Reshaping a nanobody against a bacterial BON domain, step by step

The target is a BON domain-containing protein from bacteria; the stretch modelled here may be one domain of a longer chain.

Target sequence: MVVGGAAGGGYYVGKDQRSVGQISDDTAITARINSHYLRDPDIKSRDIDVDTYQGVVTLHGTVPSTQALGRAIAIAKATKGVKQVVSKLSVAPGQ

The binder is a nanobody, a single antibody domain that reaches its target mainly through three loops, CDR1, CDR2 and CDR3. Residues are numbered straight along each chain, not by an antibody scheme.

Starting design: EVQLVESGGGVVQPGGSLRLSCVASRILSDDDPMAWYRQTPGNQRDWLATIVDDSTILYADSVKGRFTVSRDNAKNTVYLQMNSLRPEDTALYYCRDYRYDYWGQGTLVTVSS

Predicted starting complex, target first:
């Protein structure tokens, strides 16, 4: 639901333009990624937040090493339905 | 309890190929994540690849394009096909059962001329 369509600017309220089917698909992608992280003994799934919008996955949180970072991204990229992965993960050694 | 037995290691020349097998003592299903690692003396085990489910196989950049993982659940076996082998691939190769977090004992691969 977009309020106004003013030339050059538009409104910044309510940017979710997905259909119910797209929201359902994105929710399923998030669940699959979280399931993969839960199964990986070296990834602390609780430290990663997964957000999916129109097949674009954004990863937030921390991982303990660059190897874990690469693996978390690789898992998300390989997950069914994922079109793109944007990593906002930081490496926090010693976790 | 759960046992994993790797085999197929050996001595091969650079550019050669080997297929490793990992046989599990339990029934494997399509959604049992299994992984391959390798270790050189004095170093930690390096992750190489994970077969997560039927449609999802993940590879480390160092082996992408050269190594392929597959599984045959009728034989409770996961395979690592290793092509275009290089001297730096010399290592002890392990499989890992992610569901129960067990390791095999390893199979040695030596790549030398």
């Amino acid at each position: 639901m977009v309020v106004g369509g003013a030339a050059g600017g538009g409104y910044y309220v309510g940017k979710d333009q997905r259909s119910v089917g797209q929201i359902s698909d994105d929710t399923a992608i998030t669940a699959r990624i979280n399931s993969h992280y839960l199964r990986d003994p070296d990834i602390k799934s609780r430290d990663i937040d997964v957000d999916t919008y129109q097949g674009v996955v954004t990863l937030h949180g921390t991982v303990p090493s660059t190897q874990a970072l690469g693996r978390a991204i690789a898992i998300a990229k390989a997950t069914k339905g994922v079109k793109q992965v944007v990593s906002k993960l930081s490496v926090a050694p010693g976790q | 309890e759960v046992q994993l037995v790797e085999s197929g290691g050996g001595v091969v020349q650079p550019g050669g190929s080997l297929r490793l097998s990992c046989v599990a003592s339990r029934i494997l299903s399509d959604d049992d994540p299994m992984a391959w690692y390798r270790q050189t003396p004095g170093n930690q085990r390096d992750w190489l690849a994970t077969i997560v489910d039927d449609s999802t196989i993940l590879y480390a950049d160092s082996v992408k394009g050269r190594f392929t993982v597959s599984r045959d659940n009728a034989k409770n076996t996961v395979y690592l096909q290793m092509n275009s082998l290089r001297p730096e691939d010399t290592a002890l190769y392990y499989c890992r059962d992610y569901r129960y977090d067990y390791w095999g004992q390893g199979t040695l691969v030596t790549v030398s001329s």

In its modelled pose, the starting design sits against helices and a neighboring loop of the target. From CDR1, P33 rests on the target's R39. From the framework, W47 covers R71, and from CDR2, L58 lies against I75. In CDR3, R96 packs against P41 and forms a salt bridge with D42, while Y98 covers D40 and P41.

The poses and outcomes here are computed, not measured: they are what a structure prediction model expects, and real binding may differ. Each step tries one or two mutations on the template, the best design so far.

Step 1. What do V52D and D53Y, two neighboring CDR2 mutations, do together? Prediction: the pair is expected to help, and it becomes the template. The old V52 makes only slight contact with the target's H36 and R39, and the old D53 has no steady partner. The new D52 hydrogen-bonds to H36 and packs against it. Y53 hydrogen-bonds to S35 and to the backbone of R32, and covers S35, H36 and R39. A likely reason is that polar and aromatic groups now meet a polar, basic surface, though the step cannot divide the credit.

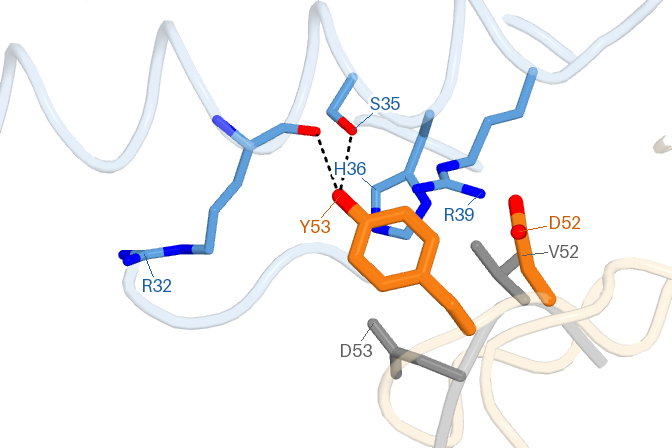
Close-up of V52D and D53Y, with the old side chains gray, the new ones orange and the target's R32, S35, H36 and R39 blue. In every panel, a dashed line is a polar contact in that particular model; the text goes by what most predictions agree on, which may be fewer bonds.

Step 2. What does L58I do, further along CDR2? Prediction: this design is superior by the score, so I58 enters the template. L58 touches the target's I75 alone, whereas I58 packs against A74, I75 and A78. The binder's T56 also gains contact with A78. Both side chains are greasy and equal in size, so the gain probably comes from how the branched isoleucine fits this nonpolar patch.

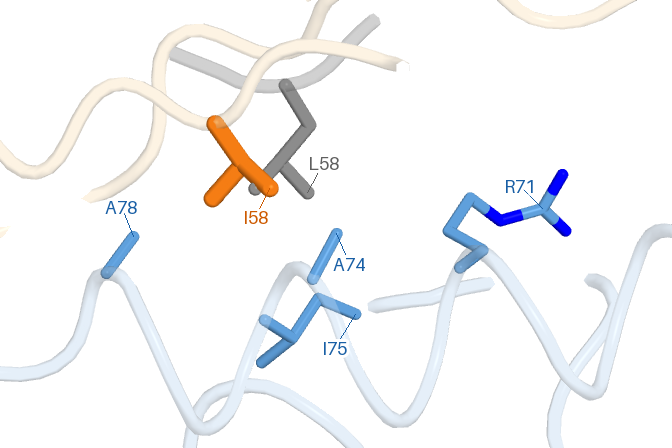
Close-up of L58I beside the target's R71, A74, I75 and A78.

Step 3. What if Y53G and I58Y are made together in CDR2? Prediction: binding is far weaker, and the template stays as it was. Y53 had bonded to S35 and the R32 backbone and covered S35, H36 and R39; I58 had packed against A74, I75 and A78. The model finds no dependable placement for the changed binder, so its new contacts cannot be read. Glycine has no side chain to replace the tyrosine's, which may account for part of the loss, but I58Y could share the blame.

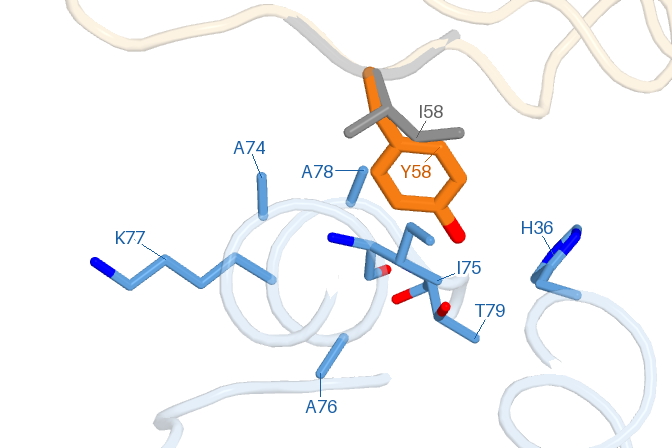
Close-up of I58Y laid onto the earlier design's pose, near the target's H36, A74, I75 and A78.

Step 4. How does D101E, a mutation in CDR3, fare? Prediction: it is expected to hurt, so D101 remains. D101 makes only slight contact with the target's P41, while the longer E101 packs against it. Elsewhere the binder's Y37 gains hydrogen bonds to D42 and R71, and Y98 gains one to R71. These contacts do not explain the result; on paper they look like gains.

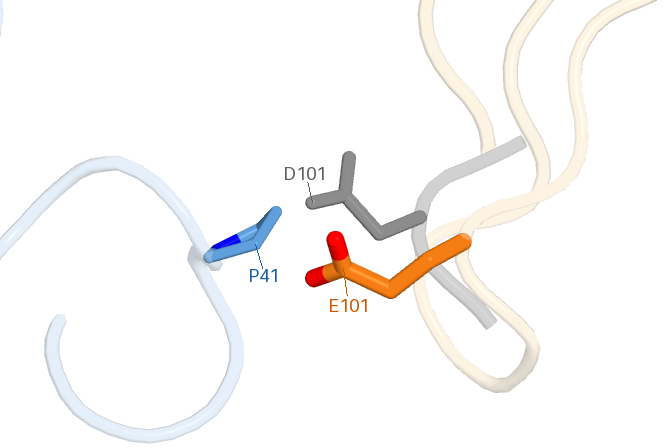
Close-up of D101E beside the target's P41.

Step 5. What does Y53D do in CDR2? Prediction: affinity falls sharply, and the template keeps Y53. The tyrosine's hydrogen bonds to S35 and the R32 backbone disappear, along with its packing on S35 and H36. D53 still packs against R39 and forms a salt bridge with it, while T56 loses its contact with A78. The inference is that one new charge pair does not make up for the lost aromatic surface.

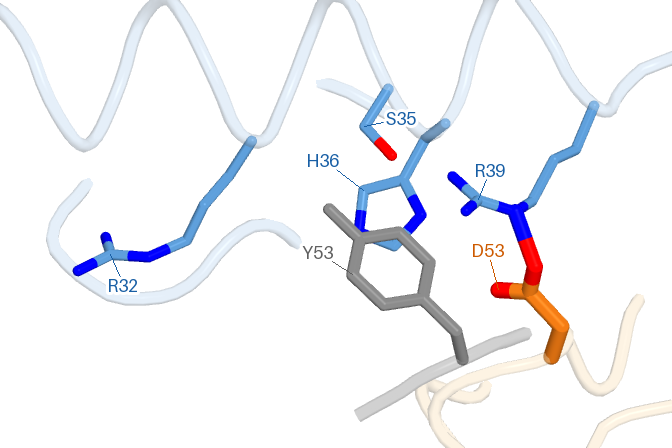
Close-up of Y53D beside the target's R32, S35, H36 and R39.

Step 6. Can lysine stand in for arginine in CDR3, as R96K? Prediction: the variant is inferior by a wide margin, and R96 stays. R96 packs against the target's P41 and pairs with D42; K96 only grazes both. Since the positive charge is kept, arginine's larger, flatter head group is probably what matters here.

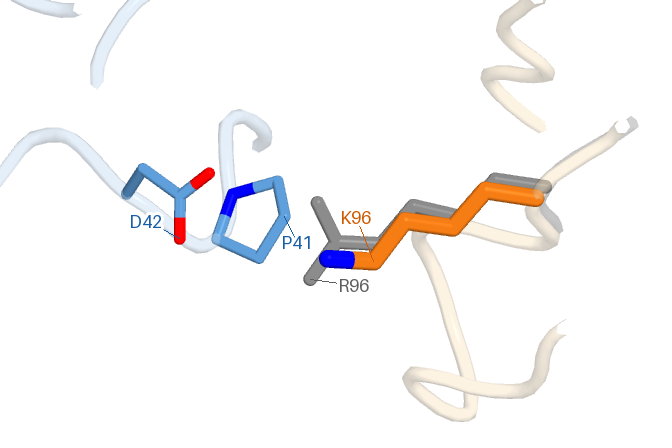
Close-up of R96K beside the target's P41 and D42.

Step 7. What happens with D52H in CDR2? Prediction: this binder is expected to bind more weakly, so D52 is retained. H52 still packs against the target's H36 but loses the hydrogen bond, which the binder's D54 picks up instead. Y53 also loses its bond to the R32 backbone, and I58 its contact with A78. Giving up a negative charge near H36 and R39 is a plausible cause.

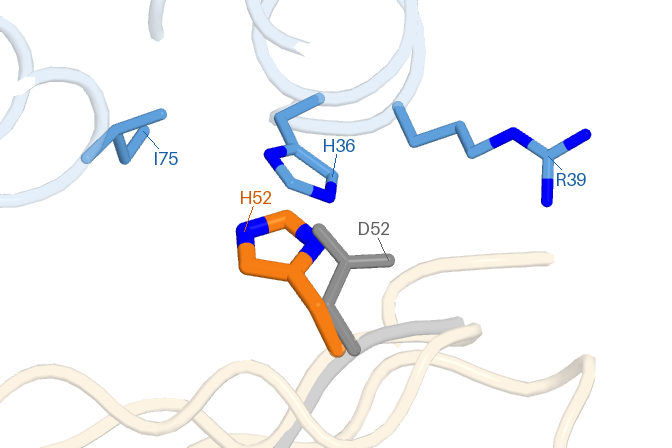
Close-up of D52H beside the target's H36, R39 and I75.

Step 8. What do I58E in CDR2 and D101N in CDR3 do as a pair? Prediction: the two together are expected to hurt badly, and neither is kept. I58 had packed against A74, I75 and A78, while D101 had only brushed P41. No trustworthy pose emerges for the variant. A charged glutamate is a poor match for a nonpolar patch, which may be the larger problem, but the pairing leaves that unproven.

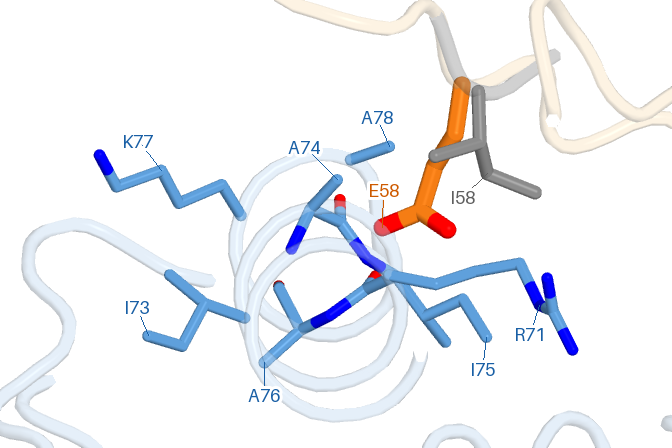
Close-up of I58E laid onto the earlier design's pose, near the target's R71, A74, I75 and A78.

Step 9. And D52S, a small polar replacement in CDR2? Prediction: binding is much weaker, and the template is unchanged. D52 had bonded to the target's H36 and packed against it. The model cannot place the serine variant with confidence, so any replacement contacts are unknown. Serine is shorter and uncharged, and either loss could contribute.

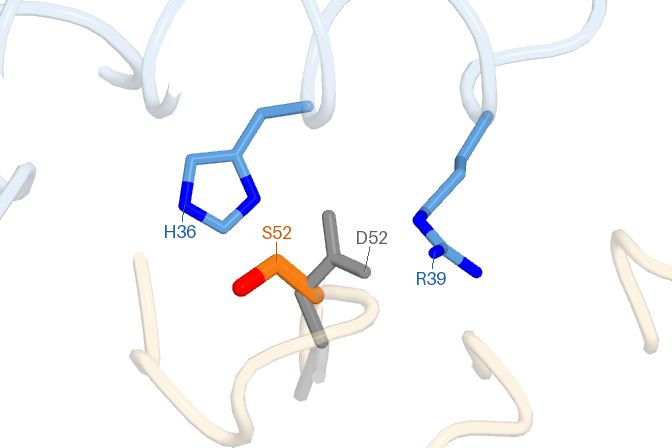
Close-up of D52S laid onto the earlier design's pose, near the target's H36 and R39.

Step 10. What does R96Y do in CDR3? Prediction: affinity drops by a large amount, so R96 remains. The arginine's packing on P41 and salt bridge with D42 are the contacts at stake, and the variant's own pose is too uncertain to show what replaces them. Tyrosine could still pack, but it carries no positive charge to pair with D42, a likely part of the cost.

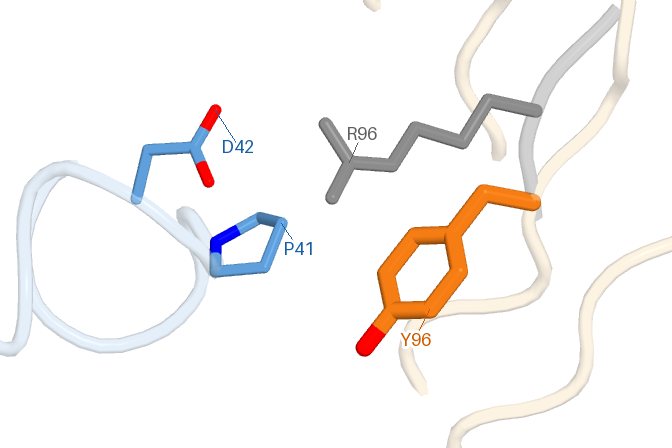
Close-up of R96Y beside the target's P41 and D42.

Step 11. What about I57E, between T56 and I58 in CDR2? Prediction: this mutation is expected to help, and E57 joins the template. Neither I57 nor E57 does more than skim the target's A78. The changes lie elsewhere: the binder's D31 gains a salt bridge with R39, while Y53 loses its hydrogen bond to S35. An added negative charge may suit a target surface rich in arginine, but E57's own contacts do not account for the gain.

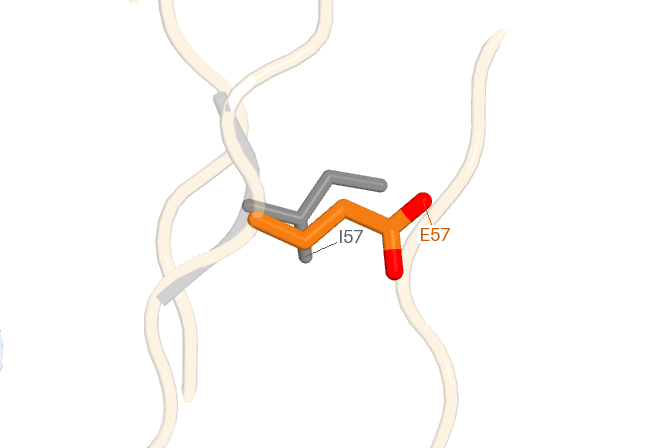
Close-up of I57E, where no target residue is close enough to be drawn.

Step 12. What do P33L in CDR1 and Y98N in CDR3 do together? Prediction: the double mutant is far inferior by the score, and the template stands. P33 had rested on the target's R39, and Y98 had covered D40 and P41. With no reliable pose for the variant, its contacts cannot be compared. Asparagine lacks the aromatic ring of Y98, a plausible source of trouble, though P33L is not ruled out.

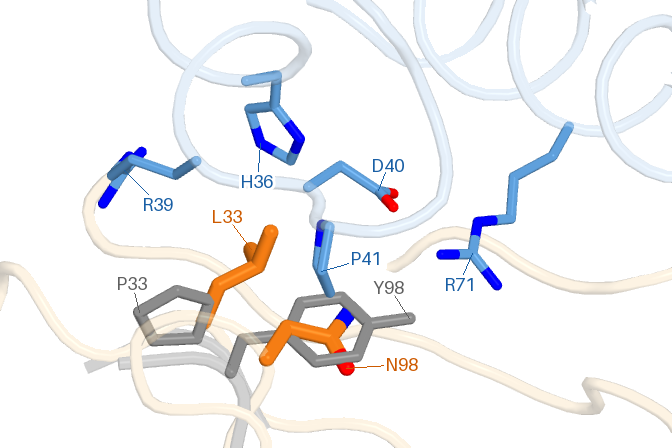
Close-up of P33L and Y98N beside the target's R39, D40 and P41.

Step 13. What if D31L in CDR1 is combined with I58Q in CDR2? Prediction: the pair is expected to bind much more weakly, and both original residues stay. D31 had met the target's R39 twice, through a backbone hydrogen bond and a side-chain salt bridge, and I58 had packed against A74, I75 and A78. The variant's pose is unresolved. Leucine cannot form the salt bridge and glutamine is polar against a greasy patch, so either change may be costly.

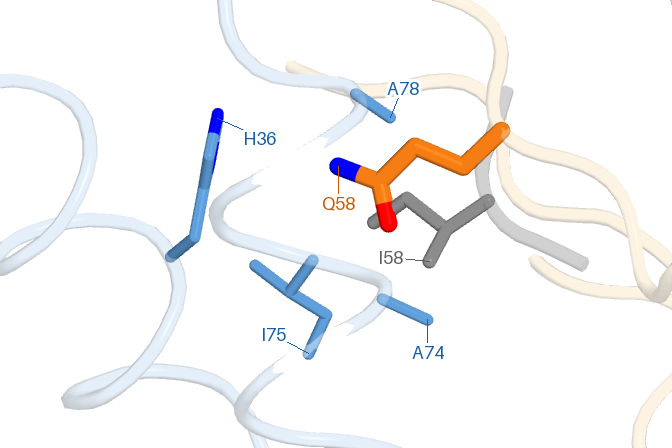
Close-up of I58Q beside the target's H36, A74, I75 and A78.

Step 14. How does Y53D do now that the template carries E57? Prediction: it is expected to hurt, and Y53 is kept. The tyrosine's bond to the R32 backbone goes, as does its packing on S35 and H36. D53 gains a salt bridge with R39, but D31 loses its own, and R96 ends up near the like-charged R71. It seems that one charge pair is traded for another while the aromatic surface is lost.

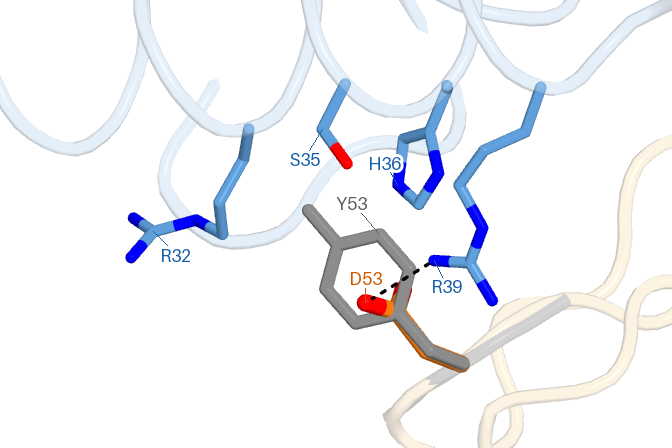
Close-up of Y53D on the template with E57, beside the target's R32, S35, H36 and R39.

Step 15. What does D52N do, a swap of nearly equal size in CDR2? Prediction: binding is far weaker, and D52 stays. N52 keeps the hydrogen bond to the target's H36 and the packing there, but loses D52's salt bridge with R39. D31 also loses both its links to R39, and Y53 its bond to the R32 backbone. With shape nearly unchanged, the missing negative charge is the likeliest reason.

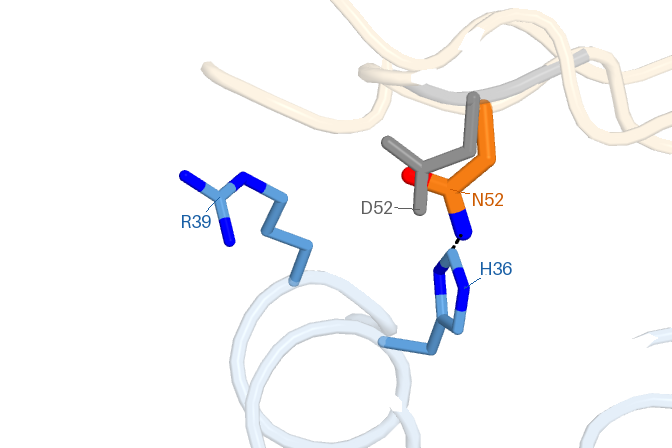
Close-up of D52N beside the target's H36 and R39.

Step 16. What if Y53D is joined by T56M, also in CDR2? Prediction: affinity falls steeply, and the template is left alone. D53 again swaps the tyrosine's broad contacts for a salt bridge with R39, and D31 again loses its own. M56 touches the same residues as T56 did, H36 and A78, and the binder's R45 gains a backbone hydrogen bond to Q67. Y53D alone costs less on this template, so T56M brings no rescue; the contacts do not show why the pair fares worse.

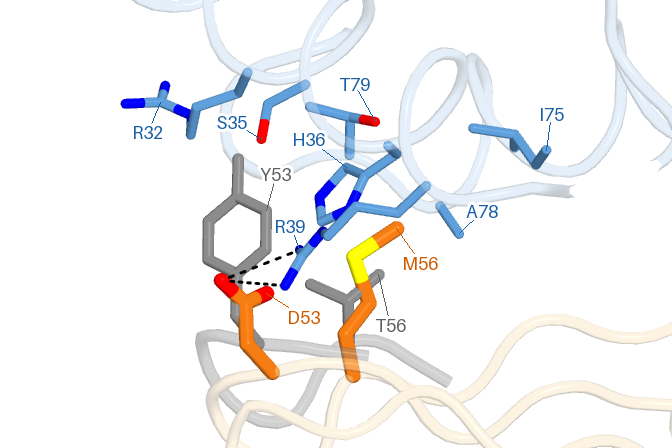
Close-up of Y53D and T56M beside the target's R32, S35, H36, R39 and A78.

Step 17. What do P33W in CDR1 and Y98R in CDR3 do together? Prediction: this pair is expected to hurt severely, and it is not carried forward. W33 reaches further than P33, packing against the target's D40 and P41 as well as R39. R98, however, only skims the surface that Y98 covered, D31 loses its salt bridge with R39, and R96 no longer packs against P41. Losing the aromatic ring at 98 may outweigh the wider contact at 33, though the two were not tested apart.

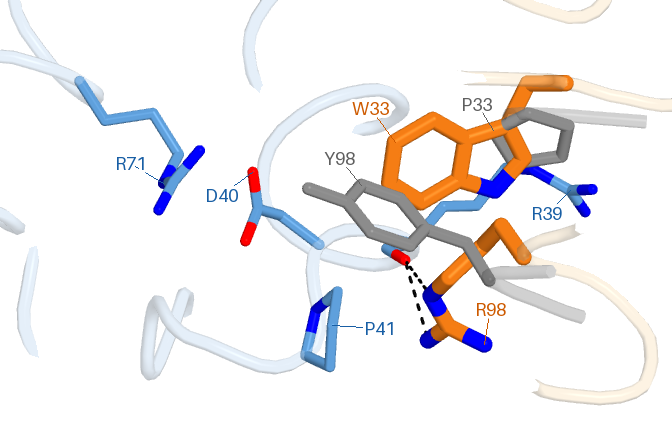
Close-up of P33W and Y98R beside the target's R39, D40, P41 and R71.

The best design overall is the template from step 11, which carries V52D, D53Y, I57E and L58I. It is predicted to bind far more tightly than the starting design.

Final design: EVQLVESGGGVVQPGGSLRLSCVASRILSDDDPMAWYRQTPGNQRDWLATIDYDSTEIYADSVKGRFTVSRDNAKNTVYLQMNSLRPEDTALYYCRDYRYDYWGQGTLVTVSS

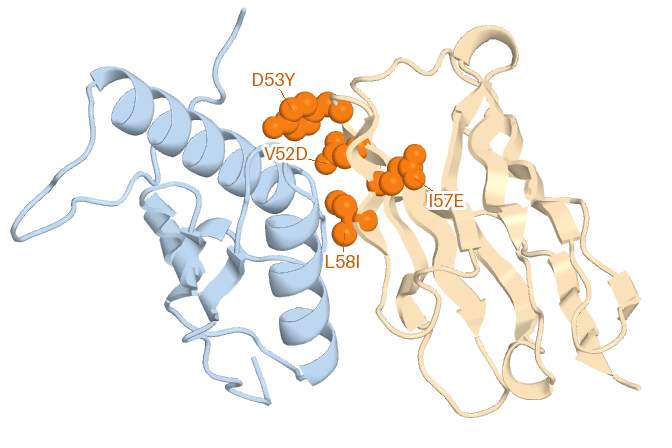
The whole final complex, with the target pale blue, the binder pale orange and the side chains that differ from the start shown as orange spheres.

What does this target want from a binder? The predictions favor a negative charge at 52, facing the target's H36 and R39: histidine, serine and asparagine all fare worse there. They favor tyrosine at 53, where its ring covers S35, H36 and R39; aspartate loses out on both templates despite its salt bridge. At 58, isoleucine suits the nonpolar patch of A74, I75 and A78 better than leucine does. Tyrosine, glutamate and glutamine there all belong to failing pairs, so the case against them is suggestive only.

In CDR3, the predictions favor arginine at 96, packed on P41 and paired with D42; neither lysine nor tyrosine replaces it. Keeping the aromatic Y98 over D40 and P41, P33 against R39 and D31 paired with R39 also looks wise, although these positions were changed only in pairs. Glutamate at 57 is favored for reasons its contacts leave open, and D101 is better left alone than lengthened to glutamate. Above all, the predictions advise against giving up the negative charge at 52, the ring at 53 or the arginine at 96, and against judging a mutation by its count of new contacts alone.